# Reshaping a nanobody against a Lachnospiraceae macro domain

The target, a macro domain-containing protein from Lachnospiraceae: MCRPKAFKELFEAYYNSLVILKDNGLHSISFPLISSGIFGGSLADAPGESAKQCKRAYESFTKDYPDYDVNVLLCAFTSREMASAQAQI

The starting binder, a 121-residue nanobody: EVQLVESGGGLVQPGGSLRLSCAASGSVSSIDTMAWYRQAPGKGRELVAGILKDAIQLYADSVKGRFTISRDNAKNTLYLQMNSLRPEDTAVYYCAFFRGLPRTLTRPDYWGQGTLVTVSS

Co-folded model of the target and the binder:
């Protein structure tokens, strides 16, 4: 189920950060998992949606810049957030 | 106007740890970008790590997995936690501040004066 504006904003934040990484000649980036009550009543769903949008941004970036290698790390704040993020990759 | 003051440098043995701080004062917002640069003797300044929107962390390959950049917006302070230090990490470390979110991190709007880190037996 899609919340187009929030997901577009997450996607763009991740994708643009990868472009900034590339434009500065760097290869390693760490994203925080975004955990918020704004995304509904389940903590397991919010980190999973952030991981999903991060995966989509990574896939789009590698399509647009197939020769640029990046190392992406997702950081969770709780064990619940980590489990939700792993379910999405 | 923004002023940056680094601290936390010193002499440490290989394998040791240091934590650098950069206190920022003046017109500072959480949407502004900050970074750490370093300059080894006889070399140019190089970008070590950056933090975007106080959350997204970028790292040079030479420090990946050993250094962690972080920012405390309540204190307007940037940190660099340096673990597993090596002699080649010896350098003056500079805090760098960028208004907003620039596409490139090559021309900071403000620099600190630097703090010396020496890694030697």
């Amino acid at each position: 189920m899609c919340r187009p504006k929030a997901f577009k904003e997450l996607f763009e934040a991740y994708y643009n950060s990868l472009v900034i990484l590339k434009d500065n000649g760097l290869h390693s980036i760490s994203f925080p998992l975004i955990s918020s009550g704004i995304f509904g009543g389940s903590l397991a769903d919010a980190p999973g949606e952030s991981a999903k949008q991060c995966k989509r941004a990574y896939e789009s970036f590698t399509k647009d810049y197939p020769d640029y290698d990046v190392n992406v790390l997702l950081c969770a704040f709780t064990s619940r957030e980590m489990a939700s993020a792993q379910a999405q990759i | 106007e923004v002023q940056l003051v680094e601290s936390g440098g010193g002499l440490v043995q290989p394998g040791g740890s240091l934590r650098l701080s950069c206190a920022a004062s003046g017109s500072v917002s959480s949407i502004d970008t900050m970074a750490w640069y370093r300059q080894a003797p006889g070399k140019g300044r190089e970008l070590v790590a950056g933090i975007l929107k106080d959350a997204i962390q970028l790292y040079a390959d030479s420090v990946k997995g050993r250094f962690t950049i972080s920012r405390d917006n309540a204190k307007n302070t940037l940190y660099l936690q340096m673990n597993s230090l090596r002699p080649e990490d010896t350098a003056v470390y500079y805090c760098a501040f960028f208004r907003g979110l620039p596409r490139t991190l090559t021309r900071p709007d403000y620099w600190g004066q630097g703090t010396l880190v020496t890694v030697s037996s």

The site includes a target helix bearing Ser17, Ile20, Leu21, Asp23 and Asn24, and a strand from Ser28 to Ser30. The binder's CDR2 pairs with the strand, while its CDR3 lies against the helix. Numbering is sequential along each chain, not an antibody scheme.

Every structure and binding effect here is predicted by computation, not measured. Each variant carries replacements in the binder and is compared with the incumbent, the best design so far.

## CDR2 across the strand and helix

What follows from I56E, Y59F, L101W and L105G? Binder Ile56 rests on target Ser17, Ile29 and Phe31, Tyr59 pairs its backbone with Ser28, Leu101 touches Ile20, and Leu105 packs against and hydrogen-bonds to Asn24. Predicted affinity falls sharply, and no reliable pose emerges. A charge on a largely nonpolar patch is one plausible cost among several.

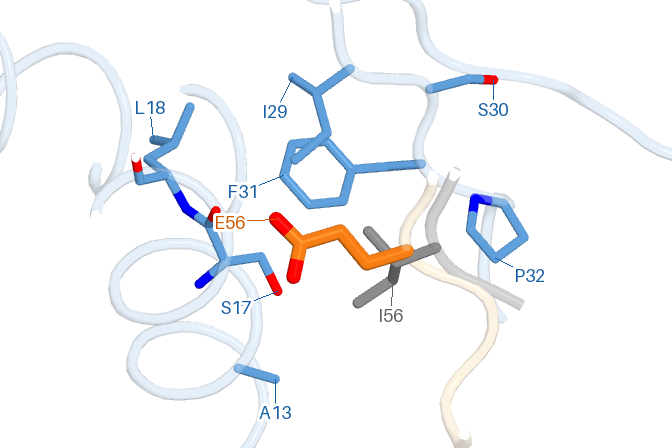
I56E overlaid on the earlier pose near target Ser17, Ile29 and Phe31, with the old side chain gray, the new one orange and target residues blue. Only one of the repeated predictions is pictured each time, with dashes for its possible hydrogen bonds; the text counts only contacts that most of the models share.

How do L52I, I56F, L58G and P102V fare? Binder Leu52 meets target Ile20, Pro102 grazes it, Ile56 covers Ile29 and Phe31, and Leu58 sits on Leu21 and Ile29. The modelled interaction gets much weaker, with no dependable placement. Glycine removes a hydrophobic contact, and phenylalanine may crowd its neighbours.

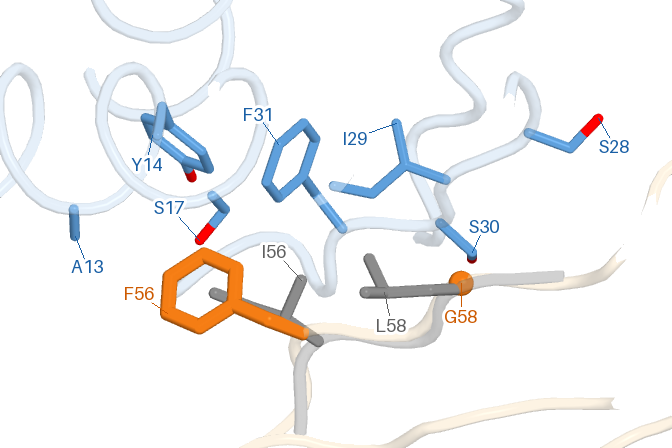
I56F and L58G overlaid on the earlier pose near target Ser17, Ile29 and Phe31.

What about I56L and L105R, where the old residues touch the target's Ile29 patch and Asn24, respectively? Predicted binding is greatly reduced, and the pose is uncertain. Leucine branches farther from the backbone than isoleucine and may fit differently, though the new arginine could equally be responsible.

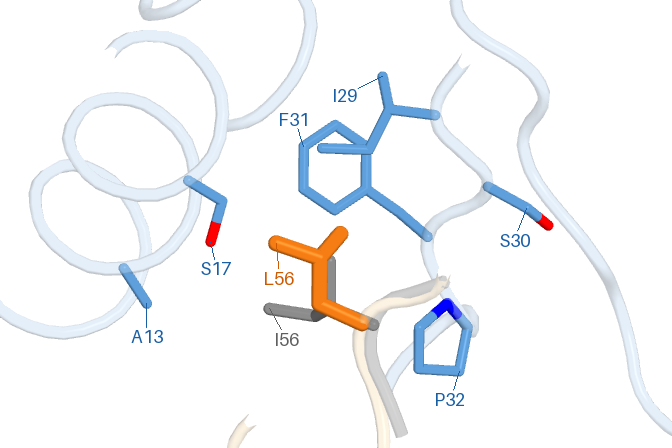
I56L overlaid on the earlier pose near target Ser17, Ile29 and Phe31.

## CDR3 along the helix

Where do Y59E, L101W, R103V and T106R lead? Binder Tyr59 pairs with target Ser28 and Leu101 meets Ile20, while Arg103 brushes Ile20, Asp23 and Asn24, and Thr106 brushes Asn24. Predicted affinity is far lower, without a trustworthy pose. Losing a positive charge near Asp23 may contribute.

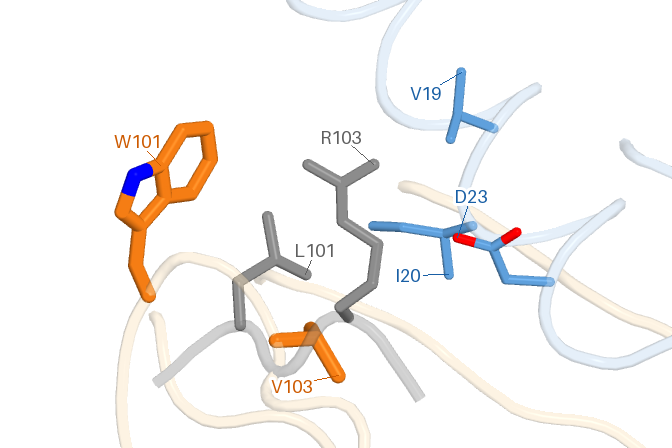
L101W and R103V overlaid on the earlier pose near target Val19, Ile20 and Asp23.

What comes of L52T, T104L, L105Q and T106Y? Binder Leu52 lies on target Ile20, and Leu105 holds Asn24, which both threonines only skim. Predicted affinity falls, and the binder finds no settled position. Trading two leucines for polar residues probably sacrifices packing.

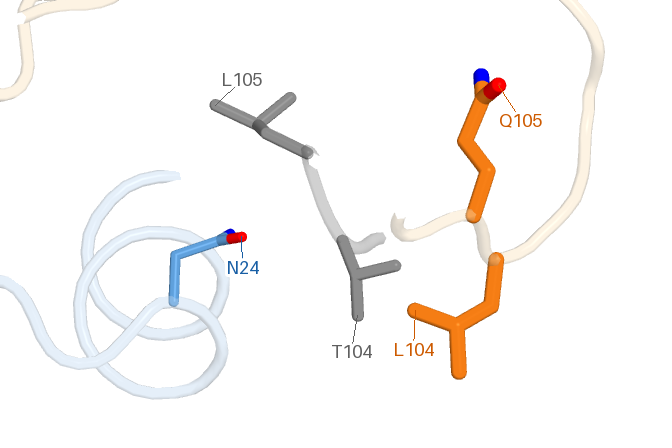
T104L and L105Q overlaid on the earlier pose near target Asn24.

How does the loop respond to R103P and L105P? Binder Arg103 lightly touches the target helix, and Leu105 bonds to Asn24 through its backbone. The modelled interaction gets far weaker and has no clear geometry. Proline restricts the backbone and lacks an amide hydrogen, so it could disrupt both the loop's shape and that bond.

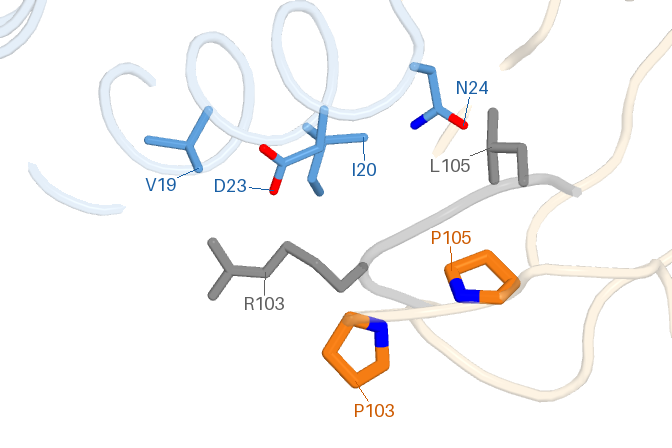
R103P and L105P overlaid on the earlier pose near target Asp23 and Asn24.

What happens with Y59D and R103G, at residues that pair with target Ser28 and skim Asp23, respectively? Predicted binding is strongly reduced, with no credible pose. Aspartate is a poor strand former and glycine loosens loops, so either might unsettle the interface.

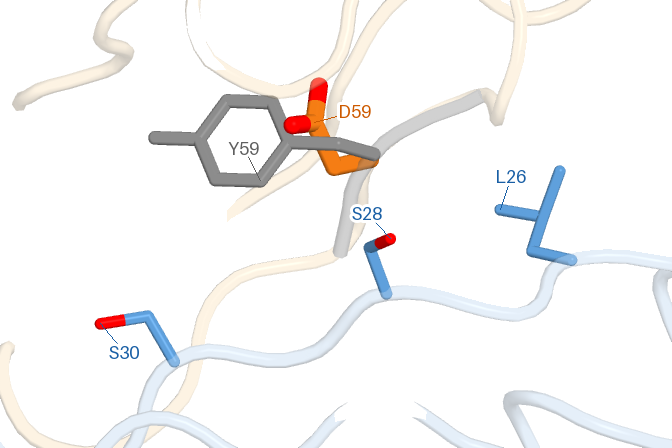
Y59D overlaid on the earlier pose near target Leu26, Ser28 and Ser30.

## The CDR2 tip and the helix end

What do D54W and I56V bring? Binder Asp54 has no steady partner, while Ile56 contacts target Ser17, Ile29 and Phe31. Predicted affinity rises, and this variant becomes the incumbent. Trp54 reaches target Ala13 and Ile34, and Val56 keeps the old contacts while adding Pro32, where binder Ala55 loses its packing. The ring probably buries fresh nonpolar surface while valine preserves isoleucine's branching, although their contributions cannot be separated.

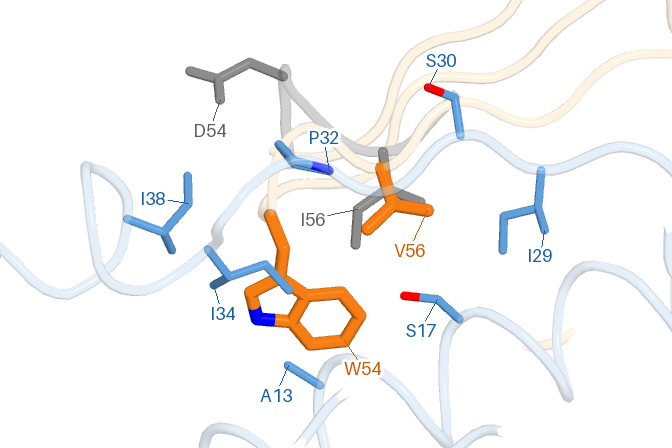
I56V and D54W with target Ala13, Ser17, Ile29, Pro32 and Ile34.

And T104R with L105M, where binder Thr104 grazes target Asn24 and Leu105 packs and bonds there? Predicted binding is improved, so both are carried forward. Met105 preserves leucine's contacts, and Arg104 lightly touches Asp23 and Asn24. A positive charge near Asp23 may help, but these contacts hardly explain the gain.

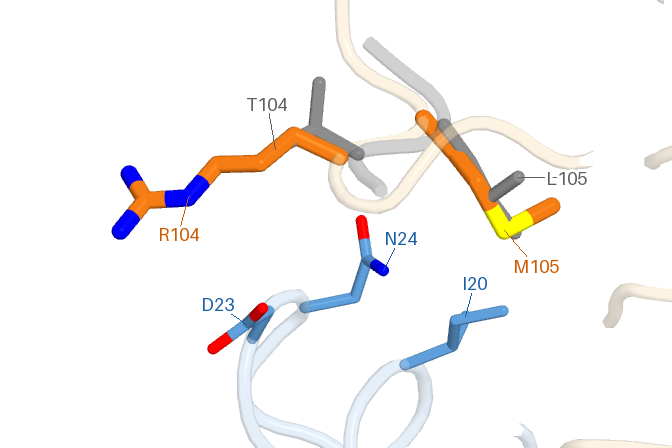
L105M and T104R with target Ile20, Asp23 and Asn24.

What is the effect of Y59Q and P102I? Binder Tyr59 pairs with target Ser28, and Pro102 only brushes Ile20. Predicted affinity drops steeply, leaving no reliable pose. Glutamine could make the same backbone bond, so the contacts give no explanation; tyrosine or proline may help maintain the binder's shape.

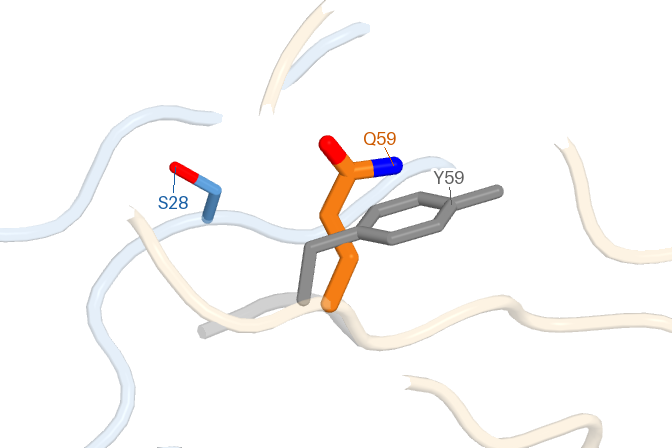
Y59Q with target Ser28.

How do R103Y and M105A compare? In the incumbent, Arg103 packs on target Val19, forms a salt bridge with Asp23 and bonds through its backbone to Asn24, which Met105 also holds. Predicted affinity is much lower. Neither new residue keeps a steady contact, though binder Pro102 settles onto Ile20. Losing the charge and the long side chain probably releases the helix end.

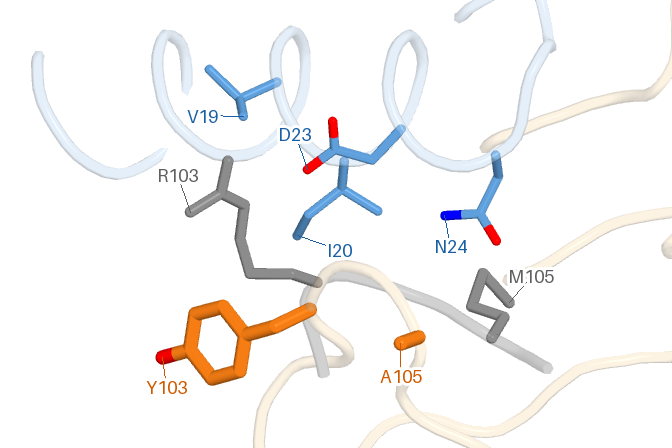
R103Y and M105A with target Val19, Asp23 and Asn24.

## Around Ile20 and the CDR2 turn

What results from L52S, A55G, Y59H and L101I? Binder Leu52 now touches target Ser17 and Ile20, Ala55 skims Ser30 and Pro32, Tyr59 pairs with Ser28, and Leu101 meets Ile20. The modelled interaction gets much weaker, and its placement is doubtful. Serine may be too small to cover Ile20, and losing tyrosine could add to the cost.

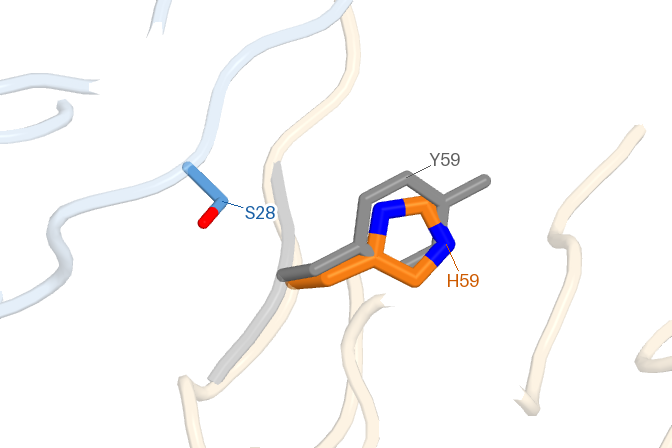
Y59H overlaid on the earlier pose near target Ser28.

What of L52I, W54Y, A55G and L101N? Binder Leu52 and Leu101 share target Ile20, Trp54 lies on Ala13 and Ile34, and Ala55 grazes Ser30 and Pro32. Predicted affinity is higher, making this the incumbent. Tyr54 keeps tryptophan's partners and adds target Ile38 and Phe39, Ile52 retains Ser17 and Ile20, and Gly55 skims Pro32. Asn101 makes no steady contact, and binder Leu47 leaves Asn24.

The wider aromatic contact may explain the gain, perhaps helped by glycine's flexibility. L52I and A55G each appeared in an earlier losing variant, which shows why a group's outcome cannot be assigned to every member.

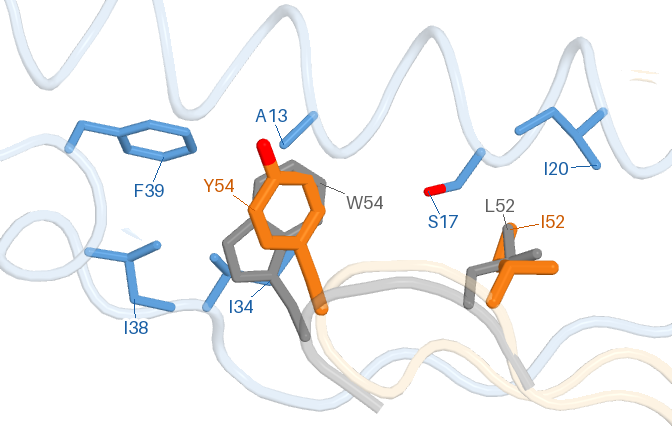
W54Y and L52I with target Ser17, Ile20, Ile34, Ile38 and Phe39.

What do Y54P and G55S do, given that binder Tyr54 spans target Ala13, Ile34, Ile38 and Phe39 while Gly55 skims Pro32? Predicted binding is greatly reduced. Pro54 merely grazes Pro32, Ser55 packs against it, and binder Val56 loses Ser17. Serine's contact apparently cannot compensate for the uncovered hydrophobic patch.

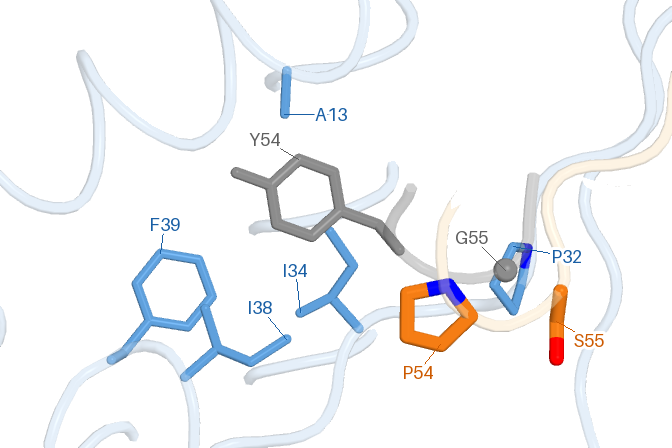
Y54P and G55S with target Ala13, Pro32, Ile34, Ile38 and Phe39.

## The strand and its flanks

How do L58A and R103S turn out? Binder Leu58 rests on target Leu21 and Ile29, and Arg103 engages Asp23 and Asn24. Predicted affinity falls a long way, and no convincing pose remains. Alanine probably leaves a gap, and serine cannot form the salt bridge.

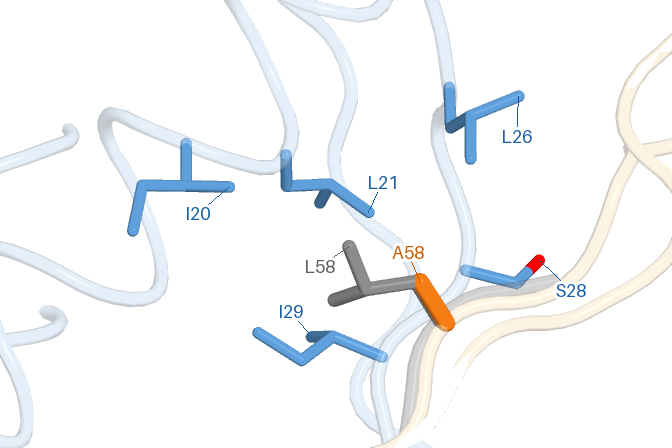
L58A overlaid on the earlier pose near target Ile20, Leu21 and Ile29.

What changes with Q57W and R104T? Binder Gln57 packs on target Ser30 and pairs with its backbone, while Arg104 now lies against Asp23 and bonds to its backbone. Predicted affinity is far lower. Trp57 keeps the Ser30 contacts and adds Phe31 and Pro32, and binder Leu47 regains Asn24, but Thr104 only brushes Asp23 and Asn24. Losing arginine's hold may outweigh the additions, or tryptophan may fit poorly.

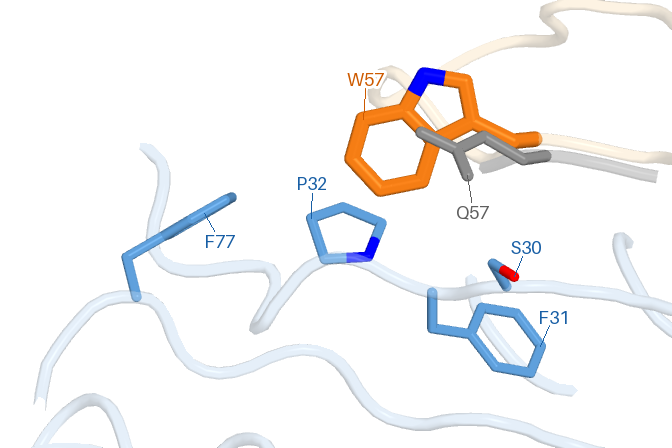
Q57W with target Ser30, Phe31 and Pro32.

What about I52T and L58F, where binder Ile52 covers target Ser17 and Ile20, and Leu58 covers Leu21 and Ile29? The modelled interaction gets much weaker. Phe58 adds Ile20, but Thr52 has no steady partner, Tyr54 loses Ala13 and Ile34, and Val56 loses Ser17. The larger ring may displace CDR2, or threonine may support it too little.

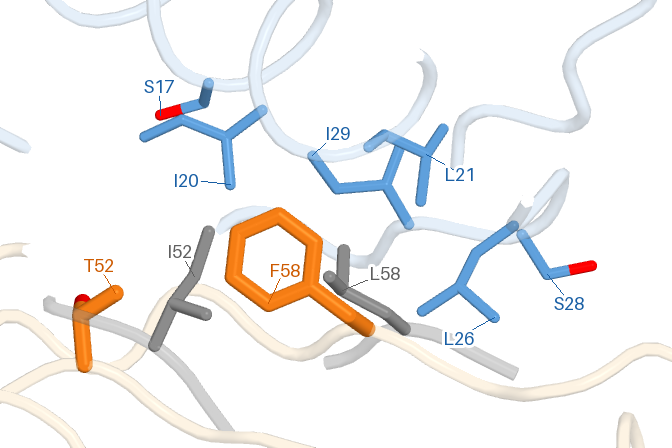
L58F and I52T with target Ser17, Ile20, Leu21 and Ile29.

## What the target asks of a binder

The best design carries L52I, D54Y, A55G, I56V, L101N, T104R and L105M. Its predicted affinity is far higher than the starting binder's, and its modelled interface is confident.

Its sequence: EVQLVESGGGLVQPGGSLRLSCAASGSVSSIDTMAWYRQAPGKGRELVAGIIKYGVQLYADSVKGRFTISRDNAKNTLYLQMNSLRPEDTAVYYCAFFRGNPRRMTRPDYWGQGTLVTVSS

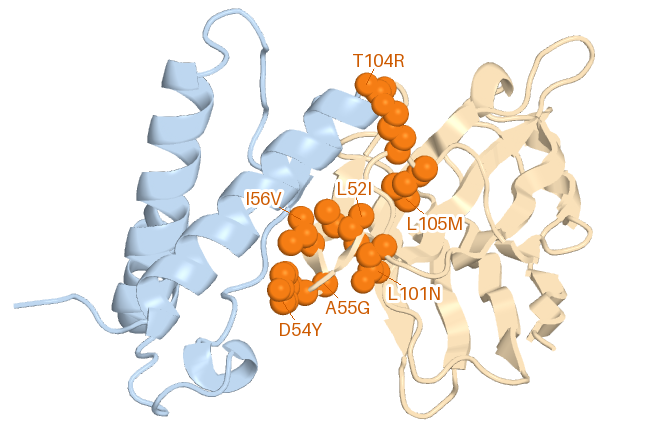
The final complex, with the target pale blue, the binder pale orange and side chains that differ from the start as orange spheres.

The predictions favor a CDR2 paired with the target strand through binder Gln57 and Tyr59, with framework Leu47, Asp61 and Lys64 alongside. They favor aliphatic packing around it: isoleucine or leucine at 52 against target Ile20, valine or isoleucine at 56 against Ile29 and Phe31, and leucine at 58 against Leu21. An aromatic residue at 54, tyrosine in the best design, covers the patch around target Ile34.

In CDR3, they favor arginines at 103 and 104 beside target Asp23, and methionine or leucine at 105 against Asn24. Position 101 need not touch the target.

Because replacements always came in groups, the cautions are inferences. The predictions argue against small polar residues at 52, shrinking or enlarging Leu58, replacing Tyr59, removing either arginine, and putting proline at 54, 103 or 105. A bulky residue that gains contacts does not necessarily raise predicted affinity.